# Designing a minibinder for an aspartate/glutamate racemase family protein

The target was an aspartate/glutamate racemase family protein from Pseudomonadota.

Target sequence: MAEYVLGALRSLAAGGADIAALTGNTPNIVMDRVRPMSPIPIVSAIEATCAEAQRRGVRRVGLLGTVFTMTNTFFKAPFEDRSIQVVVPDDAQIAQIQHKIESELEHGIVTDETRDAFIAIIKDLQTREGIDQVALACTELPLILSDQTSPVPCLDTVEIHVRALIDAVL

Starting binder: RRPRFVVLFNGDGGDRAYIVDAPDVSPAELRDPLHILYRNGPPEDEELRRLLERANVREVEIQ

All structures and outcomes here were computed, not measured, with each effect inferred by comparing predicted interfaces.

## The binder's loops

The first mutant put tyrosine in place of the binder's Asp12, a swap predicted to be tolerated. The aspartate had only grazed the target's Thr26 and Pro27, whereas tyrosine packed against Thr26 and hydrogen-bonded to it. This brought no clear benefit, so the starting design remained the reference, the best design so far and the basis for the next mutant.

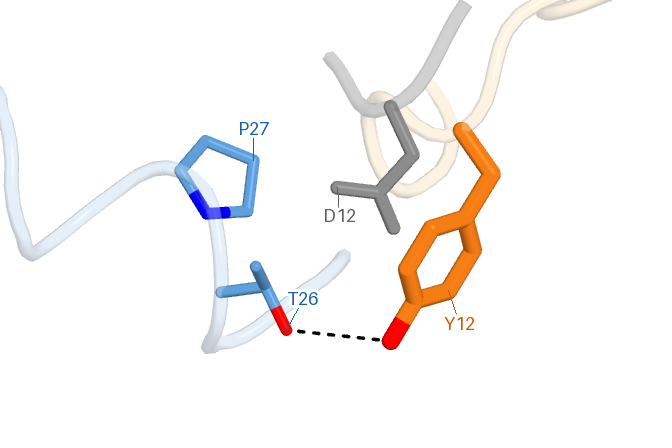
Tyrosine in place of Asp12 near the target's Thr26 and Pro27, with the old side chain gray, the new one orange and target residues blue. Here and below, any dashes link polar atoms that lie close in one sampled model; the description keeps to bonds found in a majority of the models.

Leucine in place of Pro3 was also predicted to be tolerated. Proline had rested against the target's Asp18 and Val169, while leucine merely brushed Asp18. That packing seemed to matter little in this design, and the reference stayed.

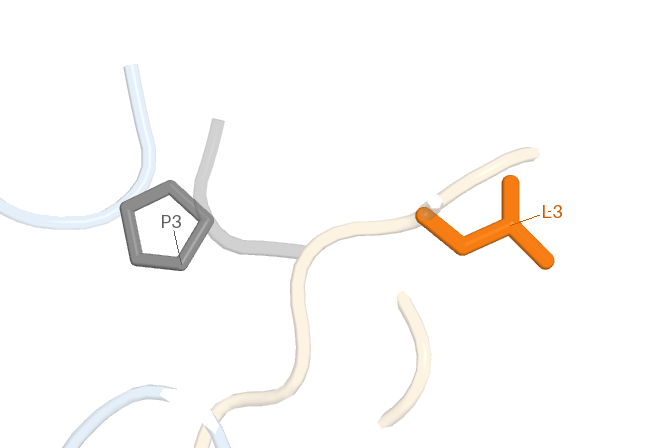
Leucine in place of Pro3, with the old binder laid onto the new pose and no target residue close enough to draw.

## The helix face

Next came alanine in place of Pro27, asparagine in place of Arg31, lysine in place of Leu34 and leucine in place of Gln63. The combination was predicted to be severely damaging, and the mutant could not be placed reliably on the target.

In the reference, Pro27 had packed on the target's Leu170, Arg31 had formed a salt bridge with its Glu159, Leu34 had covered its Val162 and Ile166, and the backbone of Gln63 had hydrogen-bonded to its Ser11. Losing the salt bridge and pushing a charge into a hydrophobic patch were plausible causes, though no swap could be singled out.

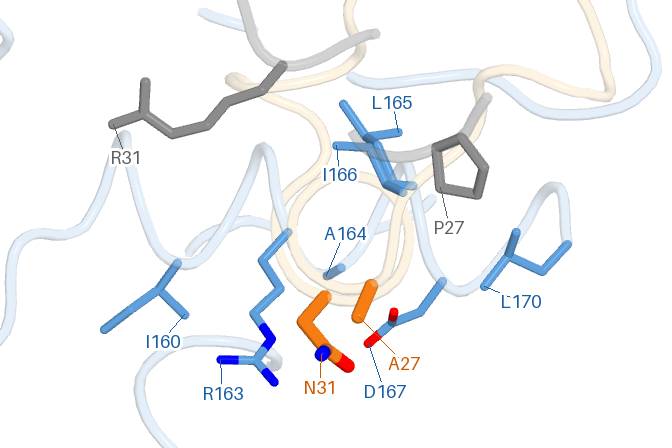
Asparagine in place of Arg31 and alanine in place of Pro27, laid onto the earlier pose near target residues including Arg163, Ile166 and Leu170.

With methionine in place of His35, the prediction was for a tolerated change. Histidine had hydrogen-bonded to the target's Glu159 and packed on both it and Val162. Methionine gave up the bond but extended the packing to Val158, while the binder's Tyr38 also reached Val162. Nonpolar contact may have offset the lost bond, and histidine was kept.

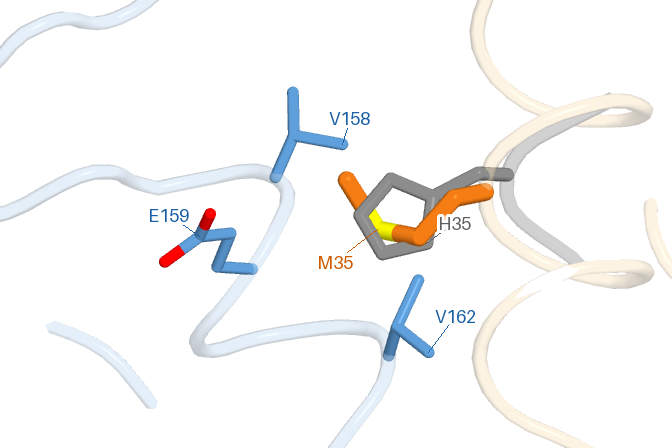
Methionine in place of His35, beside the target's Val158, Glu159 and Val162.

## The first strand

Another mutant combined glutamate in place of Arg4, tyrosine in place of Phe5, valine in place of Leu8 and methionine in place of Tyr18. It was predicted to be highly damaging and yielded no trustworthy pose.

Phe5 had lain over the target's Gly16, Ala17 and Asp18, and Leu8 against its Thr23. Arg4 and Tyr18 had only skimmed the target's Asp18 and Leu12, respectively. Glutamate might have repelled Asp18, but the cause remained unresolved.

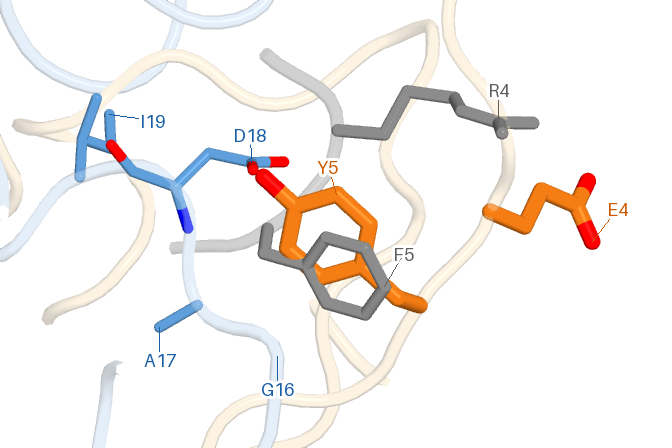
Tyrosine in place of Phe5 and glutamate in place of Arg4, laid onto the earlier pose by the target's Gly16, Ala17, Asp18 and Ile19.

Tyrosine in place of Arg1, lysine in place of Val6, asparagine in place of Phe9 and glutamate in place of Asp15 were together predicted to be severely damaging. Again, the binding mode was uncertain.

Arg1 had made no lasting contact, but Val6 had packed on the target's Leu165 and Val169. Phe9 had covered the target's Ala8 and Leu22 while pairing its backbone with Ala21 and Thr23, and Asp15 had hydrogen-bonded to the target's Tyr4. Making the strand's hydrophobic anchors polar was a likely, though unisolated, cause.

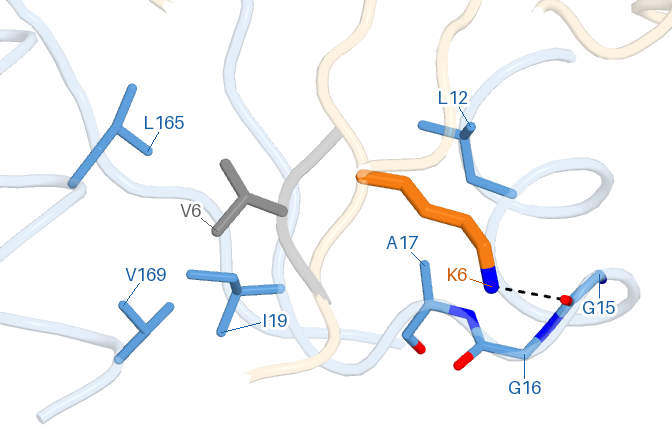
Lysine in place of Val6, with target residues including Leu12, Ile19, Leu165 and Val169.

Phenylalanine in place of Leu8 was predicted to be tolerated. Leucine had packed on the target's Thr23, whereas the new residue packed on Ala8 and Leu22 and made backbone hydrogen bonds with Ala21 and Thr23. These had been the contacts of the binder's Phe9, suggesting that the strand could slide by one residue. The reference was unchanged.

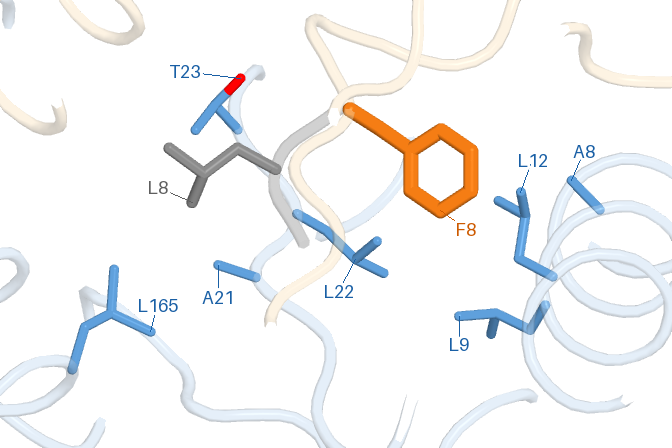
Phenylalanine in place of Leu8, among target residues including Ala8, Ala21, Leu22 and Thr23.

The next mutant carried leucine in place of Phe5, alanine in place of Val6, serine in place of Ala22 and aspartate in place of Glu44. This set was predicted to be advantageous and became the reference.

Position 5 moved from the target's Gly16, Ala17 and Asp18 to a hydrophobic patch formed by Ile19, Ala20, Leu165 and Val169. Position 6 left Leu165 and Val169 to pack on the target's Leu12 and pair its backbone with Ile19 and Ala21. The binder's Arg2 gained contact with Val169, while its Ile19 and Arg58 let go of the target's Gly15.

The strand appeared to have shifted register, seating leucine where a smaller valine had been. Positions 22 and 44 had no persistent target contact before or after, but no swap was tested alone.

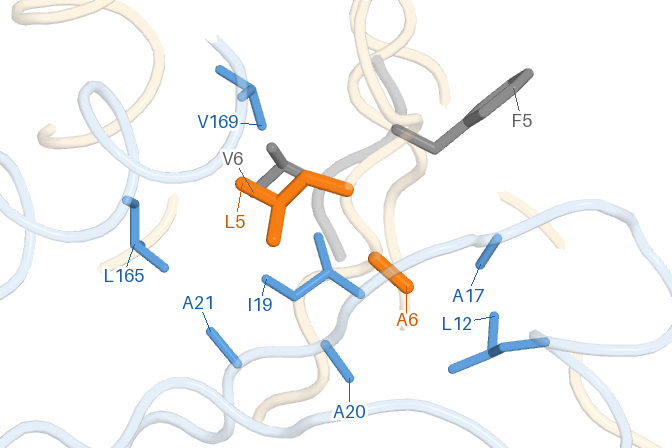
Leucine in place of Phe5 and alanine in place of Val6, with target residues including Leu12, Ile19, Ala21, Leu165 and Val169.

Valine in place of Phe9 was predicted to be advantageous too, and was carried forward. By now phenylalanine only grazed the target's Thr23, as did valine, so the contacts did not explain the gain. Valine's preference for strands may have helped.

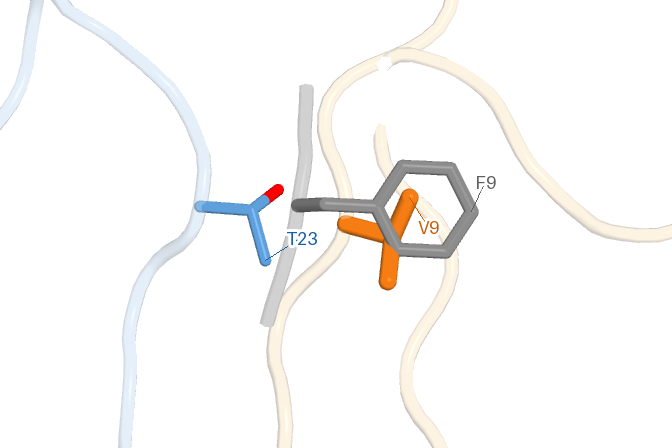
Valine in place of Phe9, next to the target's Thr23.

## Around the target's last helix

Alanine in place of the binder's Pro27, this time alone, was predicted to be advantageous and joined the reference. Proline had packed on the target's Leu170, while alanine only lightly touched Ile166 and Leu170. The binder's Arg2 also lost a hydrogen bond to the backbone of the target's Val169. Such thinner contacts did not account for the improvement, but the result suggested that other swaps had spoiled the earlier mutant containing Ala27.

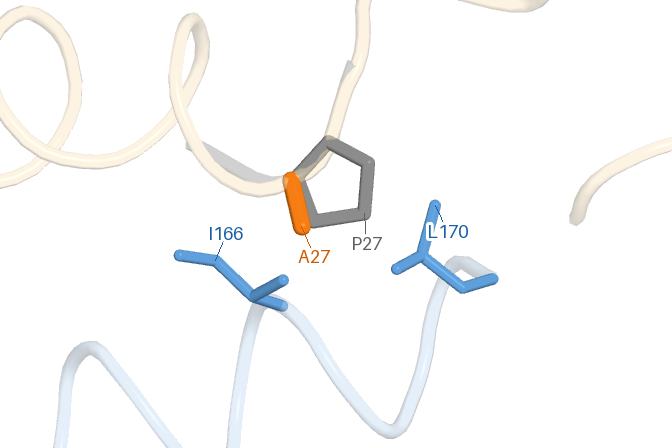
Alanine in place of Pro27, near the target's Ile166 and Leu170.

For asparagine in place of Arg2, the predicted effect was damaging. Arginine had lain against the target's Val169 and Leu170, but asparagine only brushed them and Asp18. Although the binder's Leu30 gained contact with Leu170, the shorter side chain probably covered this helix end less well. Arginine stayed.

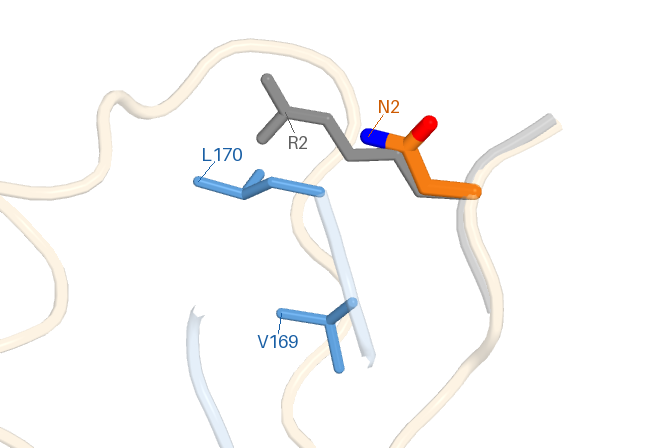
Asparagine in place of Arg2, beside the target's Val169 and Leu170.

Leucine in place of Pro3, tried on the current reference, was predicted to be damaging. Proline had packed on the target's Val169. Leucine packed on Asp18 and formed a backbone hydrogen bond with Val169, and the binder's Ala6 gained contact with the target's Ala20. Since the same swap had been tolerated earlier, proline's rigidity may have mattered only after the strand shifted.

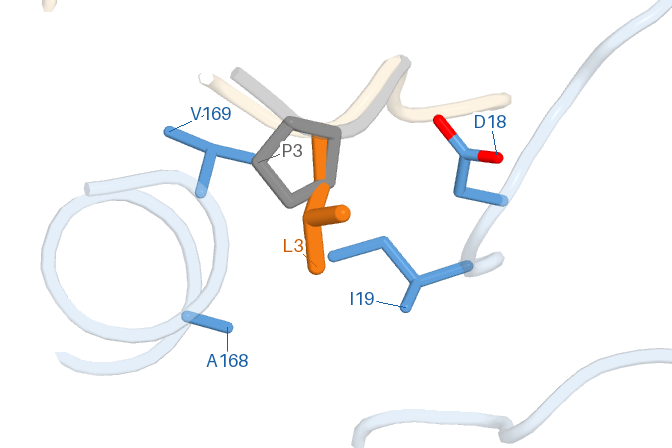
Leucine in place of Pro3, with the target's Asp18, Ile19, Ala168 and Val169.

Putting alanine in place of Leu30 was predicted to be severely damaging. Leucine had packed on the target's Ile166, whereas alanine kept no stable contact. The binder's Arg2 and Leu5 also lost the target's Val169, and Leu5 lost Ala20, despite new contacts elsewhere. Leu30's bulk apparently helped seat the strand as well as the helix.

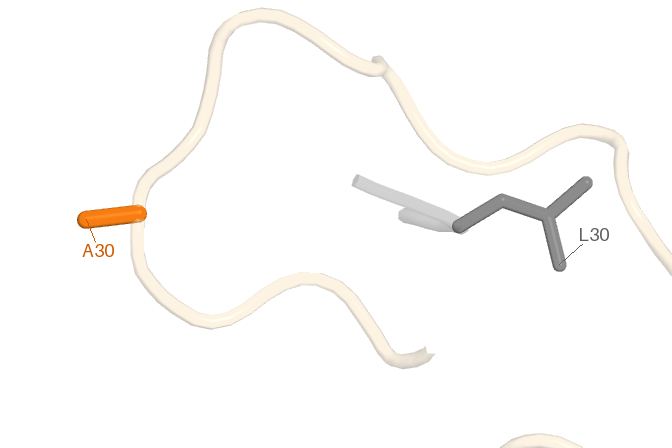
Alanine in place of Leu30, with the old binder laid onto the new pose and no target residue near enough to draw.

## Along the paired strands

Tryptophan in place of Arg1 was predicted to be damaging. Arginine had made no consistent contact, tryptophan only skimmed the target's Asp18, and the binder's Arg4 gained packing on the target's Gly16. These small changes left the decline unexplained, and the reference stood.

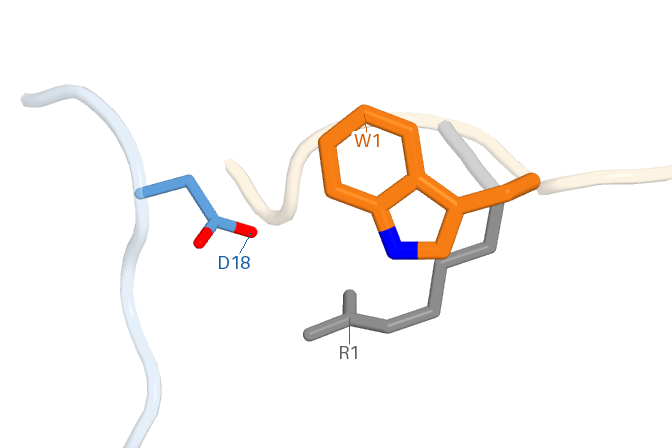
Tryptophan in place of Arg1, near the target's Asp18.

A further mutant had alanine in place of Arg1, methionine in place of Arg2, isoleucine in place of Leu5 and lysine in place of Ala6. Together they were predicted to be highly damaging.

Position 1 stayed clear of the target, and Met2 traded packing on the target's Val169 and Leu170 for a glancing touch of Asp18. Ile5 kept only Val169 from leucine's patch. Lys6 retained alanine's contacts and added the target's Ala17, but the binder's Arg4 lost its backbone pairing with the target's Ile19. The strand's front end seemed to have loosened, though the blame could not be divided.

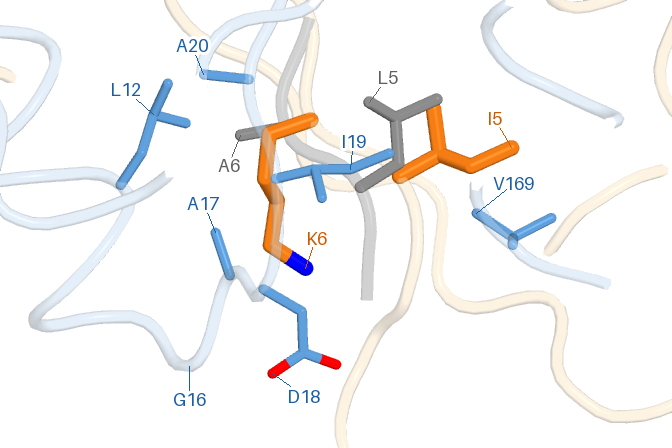
Lysine in place of Ala6 and isoleucine in place of Leu5, with target residues including Leu12, Ala17, Ile19 and Val169.

Glutamate in place of Asn10 was predicted to be damaging. Asparagine had only grazed the target's Thr23, Gly24, Thr26 and Pro27, while glutamate packed on Gly24 and hydrogen-bonded to Thr26. The binder's Leu8 gained a backbone hydrogen bond to Thr23, but its Asp15 lost the bond to the target's Tyr4, which may have outweighed the additions.

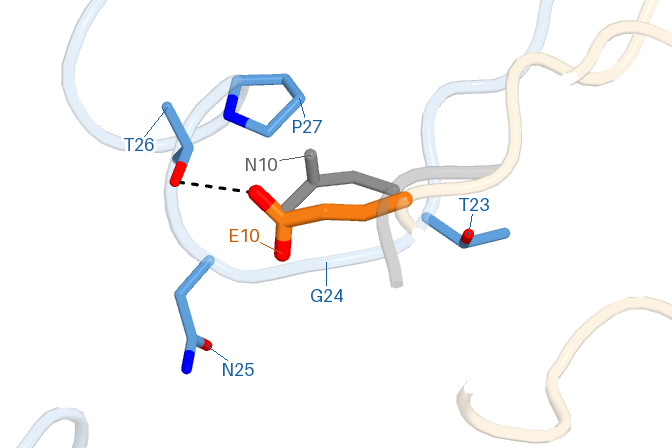
Glutamate in place of Asn10, beside the target's loop from Thr23 to Pro27.

## What this target wants from a binder

The best design, predicted to be far better than the start and to have a confident interface, carried Leu5, Ala6, Val9, Ser22, Ala27 and Asp44.

Final binder: RRPRLAVLVNGDGGDRAYIVDSPDVSAAELRDPLHILYRNGPPDDEELRRLLERANVREVEIQ

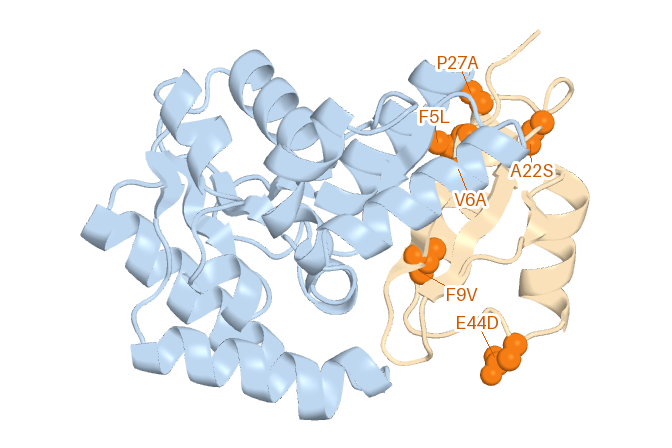
The final complex, with the target pale blue, the binder pale orange and side chains that differ from the start as orange spheres.

The predictions favored a binder strand whose backbone, at positions 4, 6 and 8, paired with the target's Asp18 to Thr23. The best design set Leu5 against the target's Ile19, Ala20, Leu165 and Val169, a small Ala6 against Leu12, and Leu8 against Ala8 and Leu22. Long Arg2 and rigid Pro3 covered Val169, valine beat phenylalanine at position 9, and Asp15 hydrogen-bonded to the target's Tyr4.

On the binder's helix, they favored alanine over proline at position 27 and hydrophobic bulk at position 30, which met the target's Ile166 alongside Leu34. Arg31 paired with the target's Glu159, position 35 accepted histidine or methionine, and Tyr38, never varied, packed around the target's Val158 and Val162 and hydrogen-bonded to His161.

The predictions argued against shrinking Leu30 or Arg2, against tryptophan at position 1 and, less certainly, against charged or polar residues at hydrophobic anchors. New hydrogen bonds to the target's Thr26 brought no predicted gain.